A cysteine flanked by two glycines, in a loop of the target ferredoxin, lies at the heart of the site this nanobody is modelled to cover. Every structure and every effect on binding described here is computed, not measured.

Target sequence: MAKYKIEHDRPGCIGCGACARACPENWEMAKDGKSKCKKTSISQEEYKCNKKAADGCPVNVIHIKDDKGKKII

Starting nanobody: EVQLVESGGGLVQPGGSLTLSCAASGSISSFEFVAWYRQAPGKKRELVAGIYSDGPIRYMDSVKGRFTISRDNAKNSVYLQMNSLRAEDTAVYYCAAFLYSEKPKYYWGQGTLVTVSS

Predicted starting complex, target first:
Amino acid sequence: MAKYKIEHDRPGCIGCGACARACPENWEMAKDGKSKCKKTSISQEEYKCNKKAADGCPVNVIHIKDDKGKKII
Amino acid sequence: EVQLVESGGGLVQPGGSLTLSCAASGSISSFEFVAWYRQAPGKKRELVAGIYSDGPIRYMDSVKGRFTISRDNAKNSVYLQMNSLRAEDTAVYYCAAFLYSEKPKYYWGQGTLVTVSS
Repeated sequence: MAKYKIEHDRPGCIGCGACARACPENWEMAKDGKSKCKKTSISQEEYKCNKKAADGCPVNVIHIKDDKGKKII
Repeated sequence: EVQLVESGGGLVQPGGSLTLSCAASGSISSFEFVAWYRQAPGKKRELVAGIYSDGPIRYMDSVKGRFTISRDNAKNSVYLQMNSLRAEDTAVYYCAAFLYSEKPKYYWGQGTLVTVSS
């Protein structure tokens, strides 16, 4: 089921909310003003939404690796 | 290409007020997020206040009730009214305009310094 892993450098997040708007199923804004993801292990079907979140990040703190640990984003 | 130019920074005593202005060289109405960020010495840049294109407004907790963000799309301008200023509000303040859908574009101003000191 899980095909990808999300790594989020949360200390670098600037709180713009782009990820939560791109992928509300897996990304939300936390009380501290930074985003957080609900699941870090995601399926192939969940990839597209999370890729949009990563691609839209103005500070590039969202990264995605495949199930072999290869950096995809 | 959009240029953002901040103005209104300066030295102010604790308890004082300042109004920051951000003039855009083009339309800001198409941006999905317009905001003020700040960066104090030795700290990371943090969101102060922001307006989403569909209306929601966000403030960092420490400035709620003291700061007000607004925008004037006709003048392509974003404003930050800062009241009841404290020493911890001392920072360089940056205007930002983000378009992060389909073809992301991120614009930042040069920054304007706000110093709150007695």

Numbering is sequential along each chain, without an antibody scheme. The cysteine is the target's Cys16, and the site also includes Ile14, Arg21 and Pro58. Each trial mutates the running best, initially the starting nanobody.

## Trial 1: Y100L

What happens when Y100L replaces a CDR3 ring with a branched chain?

Prediction: The mutation is tolerated, scoring about the same, and is not kept. Tyr100 rests against the target's Ala18 and Gly56, whereas Leu100 meets Ala22. The binder's Phe98 leaves Ile14, Cys16 and Pro58 for Ala18, and its Glu32 gains a salt bridge to Arg21. These gains and losses may cancel.

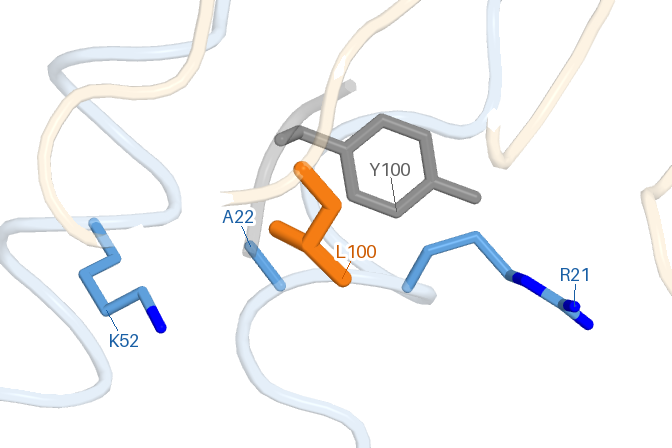
Y100L near Arg21 and Ala22, with the old binder overlaid on the new pose, the old side chain gray, the new orange and target residues blue. Throughout, dashed lines are the polar contacts of just the one model drawn; the text goes by what most predictions agree on, which may be fewer bonds.

## Trial 2: F98V

How does F98V, a smaller hydrophobic residue in CDR3, fare?

Prediction: It scores below the running best. Phe98 touches the target's Ile14, Cys16 and Pro58, and valine may be too short to span them. The variant cannot be placed reliably, so its contacts are unknown.

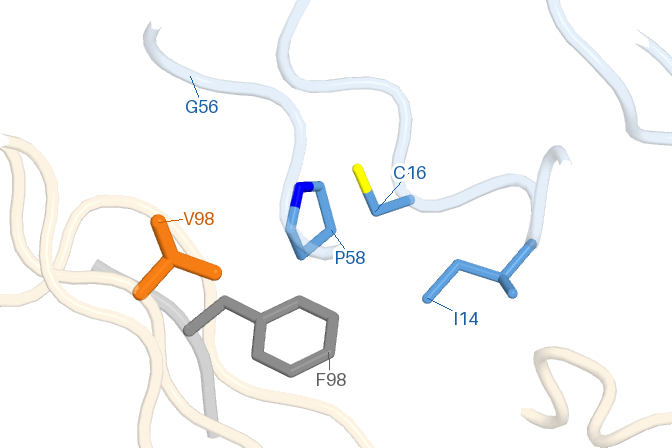
F98V beside the target's Ile14, Cys16 and Pro58.

## Trial 3: F98L

What about F98L, one carbon larger than valine?

Prediction: The mutation is damaging to this design. Leucine retains the nonpolar character that suits the target's Ile14, Cys16 and Pro58, but no dependable pose emerges to explain the loss.

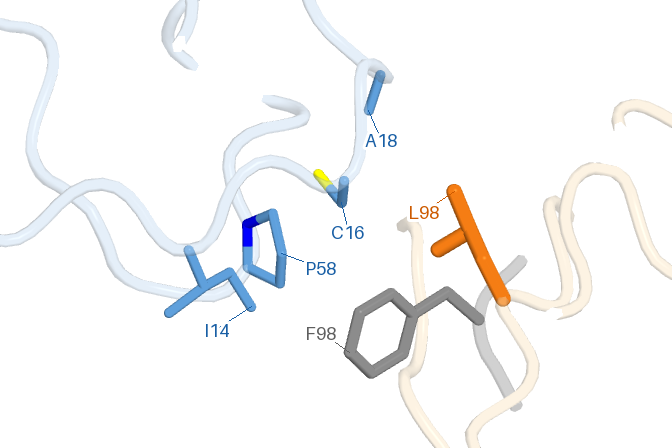
F98L with the target's Ile14, Cys16, Ala18 and Pro58.

## Trial 4: F98H

What does the smaller ring of F98H do?

Prediction: It comes out behind. Histidine may be too polar for the patch that Phe98 covers, though the variant's position on the target is uncertain.

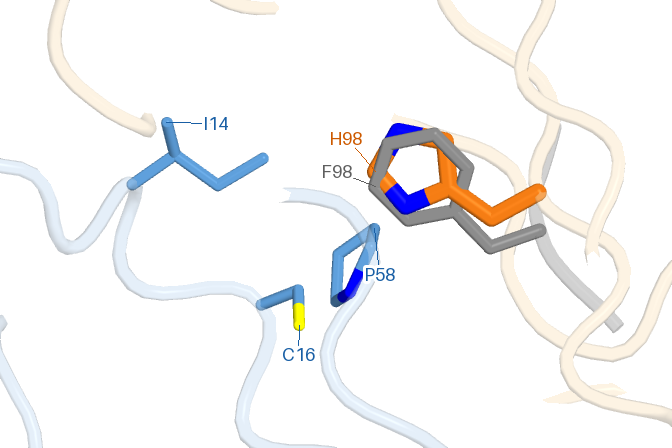
F98H facing the target's Ile14, Cys16 and Pro58.

## Trial 5: R58S

What follows from shortening a CDR2 side chain with R58S?

Prediction: The variant is expected to bind more weakly. The binder's Arg58 donates a hydrogen bond to the target's Gly15 backbone. Serine probably cannot reach as far, but there is no trustworthy complex to inspect.

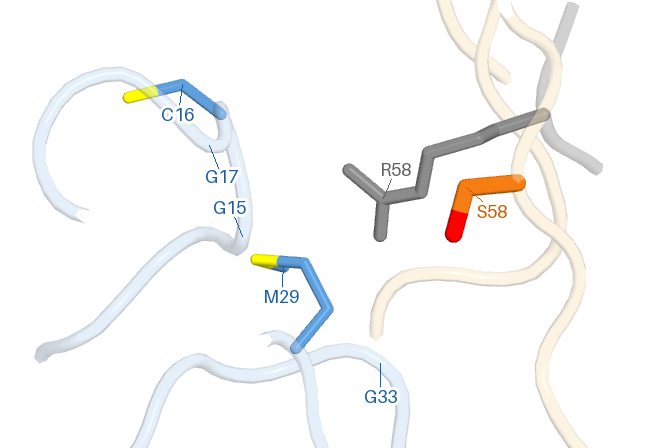
R58S near the target's Gly15, Cys16 and Met29.

## Trial 6: F98W

How does the larger ring of F98W compare?

Prediction: It scores below the running best, with no settled placement. Tryptophan might crowd the target's Ile14, Cys16 and Pro58, against which phenylalanine fits.

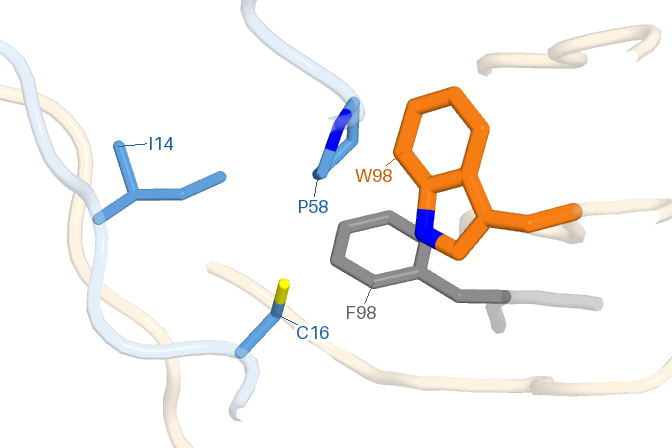
F98W alongside the target's Ile14, Cys16 and Pro58.

## Trial 7: R58H+Y100T

What if R58H+Y100T shrinks residues in both CDR2 and CDR3?

Prediction: The pair is damaging. It replaces the arginine bonded to the target's Gly15 and the ring lying against Ala18 and Gly56. The new contacts are unresolved, and neither mutation can be blamed alone.

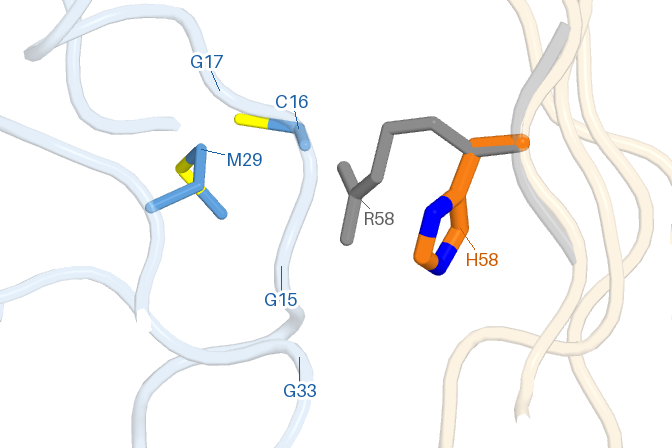
R58H near the target's Gly15 and Cys16, with the variant overlaid on the earlier pose.

## Trial 8: F33I

What is the effect of F33I in CDR1?

Prediction: It comes out behind. The binder's Phe33 lies against the target's Cys16, and a branched chain may cover that residue less well than a flat ring. The modelled complex is too uncertain to confirm this.

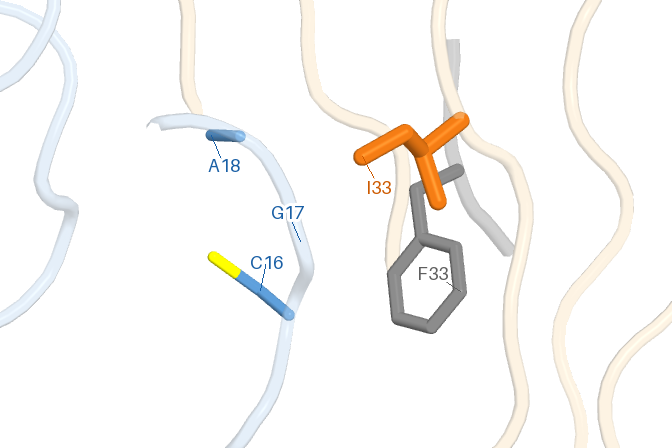
F33I beside the target's Cys16, Gly17 and Ala18.

## Trial 9: R58M

How does R58M, long but uncharged, perform?

Prediction: It scores below the running best and finds no convincing pose. Methionine's side chain cannot donate arginine's hydrogen bond to the target's Gly15, suggesting that length alone is insufficient.

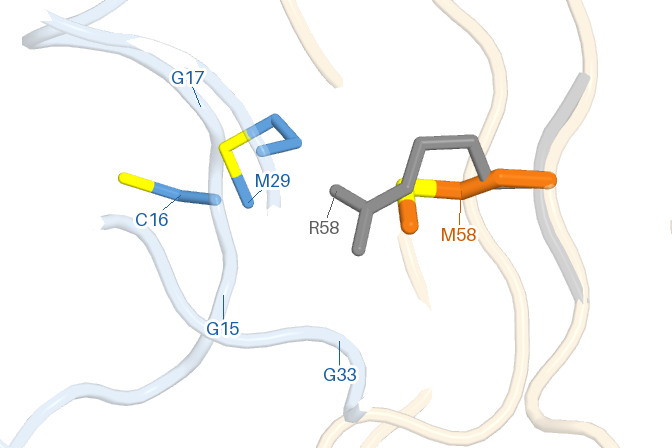
R58M overlaid on the earlier pose, near the target's Gly15, Met29 and Gly33.

## Trial 10: F33Y

What comes of adding a hydroxyl with F33Y?

Prediction: The variant is expected to bind more weakly. The ring that meets the target's Cys16 remains, so the hydroxyl may lack room or a partner. Without a reliable structure, that is conjecture.

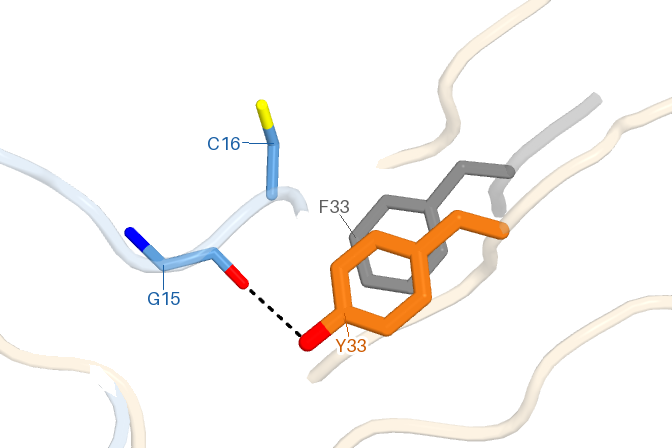
F33Y next to the target's Gly15 and Cys16.

## Trial 11: R58L

And the branched hydrophobic side chain of R58L?

Prediction: It is damaging, and the binder's placement is unclear. Like serine and methionine, leucine lacks arginine's combination of reach, charge and hydrogen bond donors, which plausibly suits the target's Gly15 carbonyl.

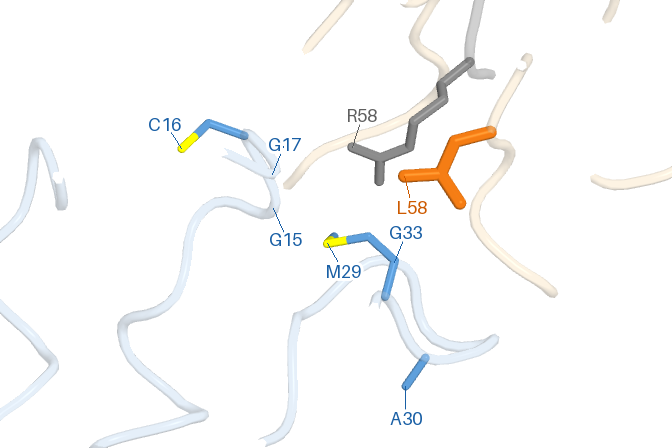
R58L with the target's Gly15, Met29 and Gly33.

## Trial 12: Y100F

What happens when Y100F removes a hydroxyl from CDR3?

Prediction: The mutation is advantageous and joins the running best. Tyr100 touches the target's Ala18 and Gly56, while Phe100 nestles against Cys16, Ala18 and Pro58. Without its polar tip, the ring seems to settle better onto this nonpolar surface.

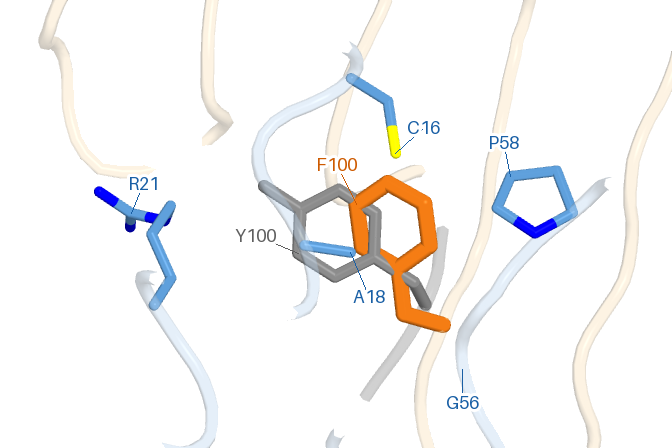
Y100F among the target's Cys16, Ala18, Gly56 and Pro58.

## Trial 13: S101G+Y106A

What does trimming two CDR3 side chains with S101G+Y106A do?

Prediction: The pair comes out ahead and is carried forward with Y100F. Tyr106's hydrogen bond to the target's Gly56 backbone goes, and its contact with Pro58 dwindles to a graze. Gly101 brushes Asp55 and Gly56, where serine has no lasting contact. The binder's Lys44 loses a hydrogen bond to the Pro11 backbone, but its Pro104 now sits against Gly56, Cys57 and Pro58. That new fit may outweigh the losses, though neither mutation is tested alone.

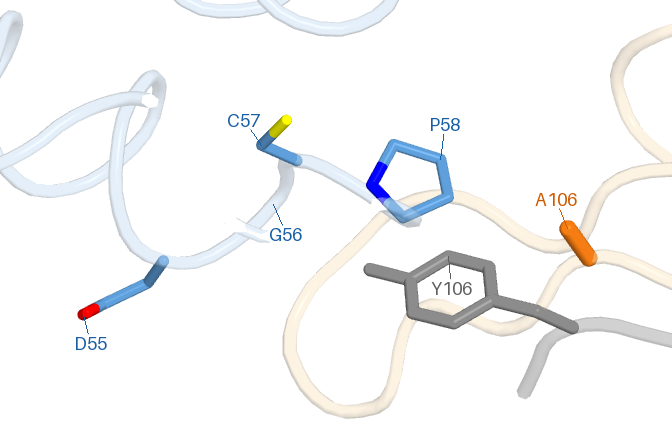
Y106A near the target's Asp55, Gly56, Cys57 and Pro58.

## Trial 14: F98V+F100R

How does F98V+F100R, replacing two CDR3 rings, turn out?

Prediction: It scores far below the running best. Val98 keeps the target's Pro58 but loses Ile14 and Cys16. Arg100 holds no steady contact where phenylalanine meets Cys16 and Ala18, and the binder's Pro104 loses Cys57. Reduced nonpolar coverage is a likely cause, with each mutation's share unknown.

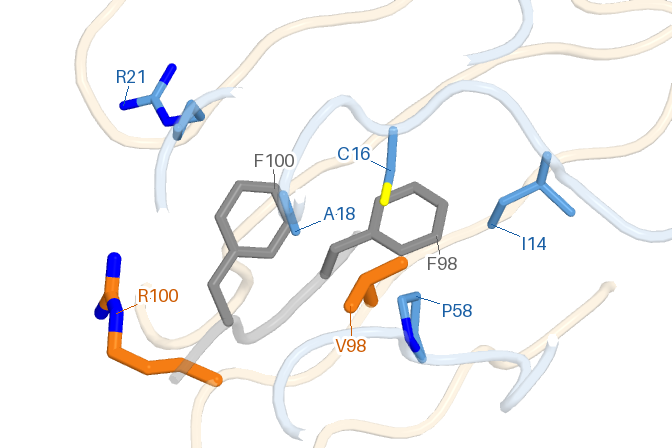
F98V+F100R with the target's Ile14, Cys16, Ala18 and Pro58.

## Trial 15: G101D+P104Y

What if G101D+P104Y adds charge and bulk to CDR3?

Prediction: The pair is severely damaging, leaving no credible pose. Aspartate could be repelled by the target's Asp55, which Gly101 skims, and tyrosine may not reproduce proline's fit against Gly56, Cys57 and Pro58. Either could also reshape the loop.

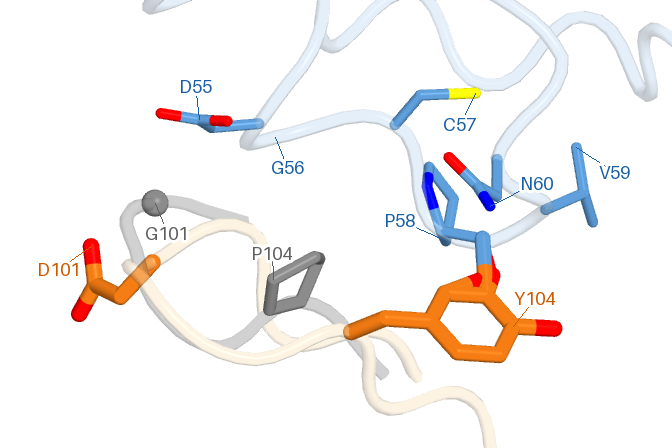
G101D+P104Y beside the target's Asp55, Gly56, Cys57 and Pro58.

## Trial 16: Y52D

What results when Y52D puts another acid in CDR2?

Prediction: The variant is expected to bind far more weakly. Tyr52 hydrogen bonds to the target's Cys16 backbone and leans on Arg21, whereas Asp52 only forms a salt bridge with Arg21. The binder's Arg58 gains a bond to the Cys16 backbone and its Phe100 reaches Gly17, but these additions apparently cannot replace tyrosine's ring and hydroxyl.

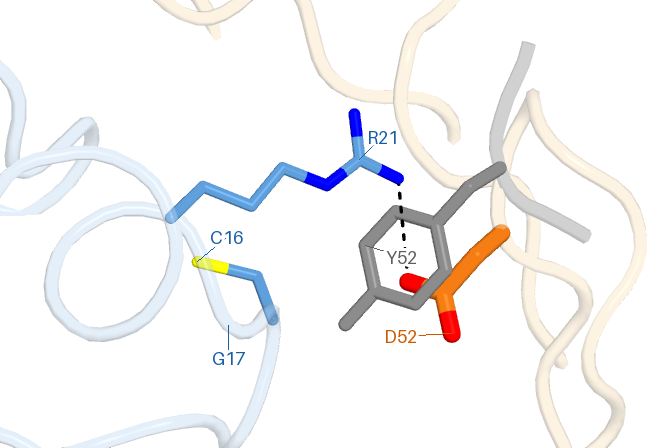
Y52D facing the target's Cys16, Gly17 and Arg21.

## Trial 17: F98L

How does F98L fare on the current running best?

Prediction: It is expected to bind more tightly, and it is kept. Leu98 touches the target's Ile14, Cys16 and Pro58 just as Phe98 does, so the contacts do not explain the gain. The same mutation scores below the starting nanobody in trial 3, suggesting that the intervening CDR3 changes alter what fits here.

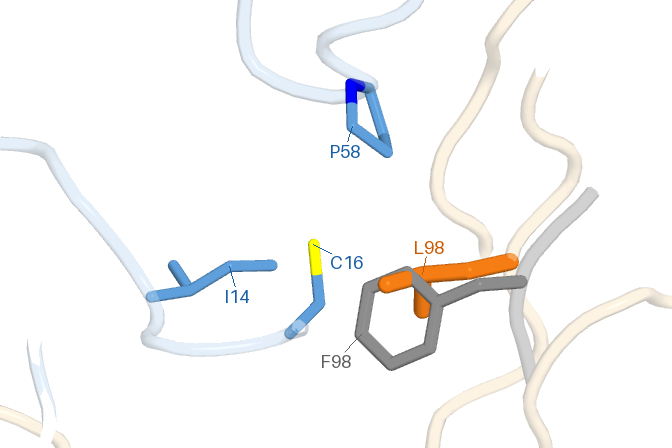
F98L against the target's Ile14, Cys16 and Pro58.

## Trial 18: F33R+D54G

What happens when F33R+D54G adds a base to CDR1 and removes an acid from CDR2?

Prediction: The pair comes out far behind. Arg33 trades phenylalanine's contact with the target's Cys16 for contact with Ile14 and hydrogen bonds to the Ile14 and Gly15 backbone. Gly54 loses aspartate's salt bridge to Arg21. The binder shifts, moving its framework Tyr37 from Ile14 to Gly12 and its Lys44 from near Lys34 to Asp9. The new bonds seem a poor exchange, though either mutation could be responsible.

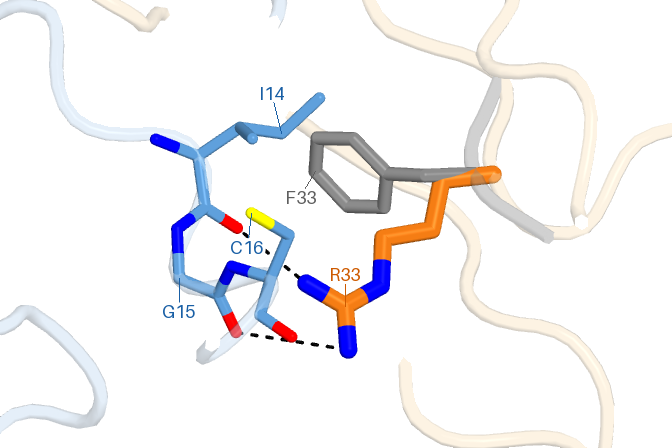
F33R near the target's Ile14, Gly15 and Cys16, with the old binder overlaid on the new pose.

## Trial 19: L98F+P104M

What does L98F+P104M, restoring a ring and replacing a proline in CDR3, do?

Prediction: It scores far below the running best. Phe98 keeps the target's Ile14 and Pro58 but misses Cys16, while Met104 keeps Pro58 but loses Gly56 and Cys57. Elsewhere, the binder's Phe100 leaves Pro58, its Arg58 gains a bond to the Gly33 backbone, and its Lys44 moves away from Lys34. Reversing trial 17 probably costs something, and losing proline's rigid fit may add to that.

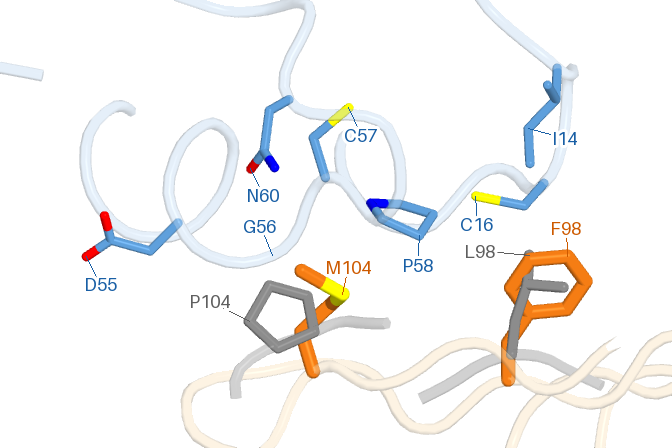
L98F+P104M with the target's Ile14, Cys16, Gly56, Cys57 and Pro58.

## What does this target want from a binder?

The overall best, from trial 17, carries F98L+Y100F+S101G+Y106A. It scores far above the starting nanobody, and its predicted interface is moderately confident.

Final nanobody: EVQLVESGGGLVQPGGSLTLSCAASGSISSFEFVAWYRQAPGKKRELVAGIYSDGPIRYMDSVKGRFTISRDNAKNSVYLQMNSLRAEDTAVYYCAALLFGEKPKAYWGQGTLVTVSS

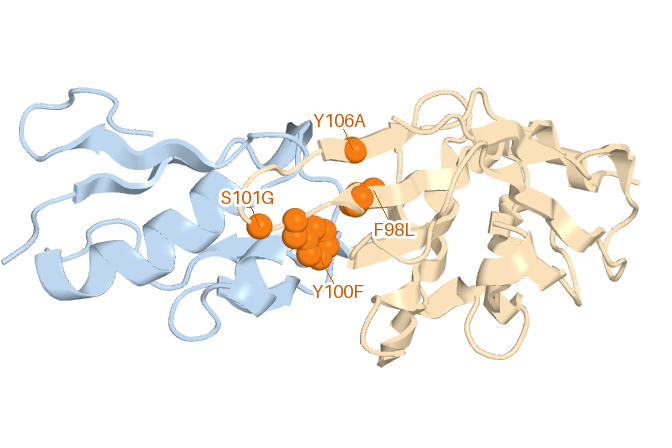
The final complex, with the target pale blue, the binder pale orange and side chains that differ from the start as orange spheres.

The predictions favor nonpolar cover for the target's Ile14, Cys16, Ala18 and Pro58, supplied by the binder's Phe33, Leu98 and Phe100. Phenylalanine does best among the residues tried at 33 and 100. Position 98 depends on context: phenylalanine leads in the original CDR3, leucine in the revised one. Small residues at 101 and 106 are favored as a pair, with Pro104 lying against the target's Gly56, Cys57 and Pro58.

Around this core, the predictions favor long hydrogen bond donors, the binder's Tyr52 and Arg58, aimed at the target's Gly15 and Cys16 backbone. The binder's Asp54 pairs with Arg21 but is never mutated alone. Its framework Tyr37 and Trp108 hold Ile14 and are untested, as is Lys44, which sits near the like-charged Lys34 of the target.

The predictions argue against charged residues on the nonpolar patch, replacing Arg58 or Pro104, and trading Tyr52 for a salt bridge, although the evidence on the patch charges and on Pro104 comes only from paired mutations.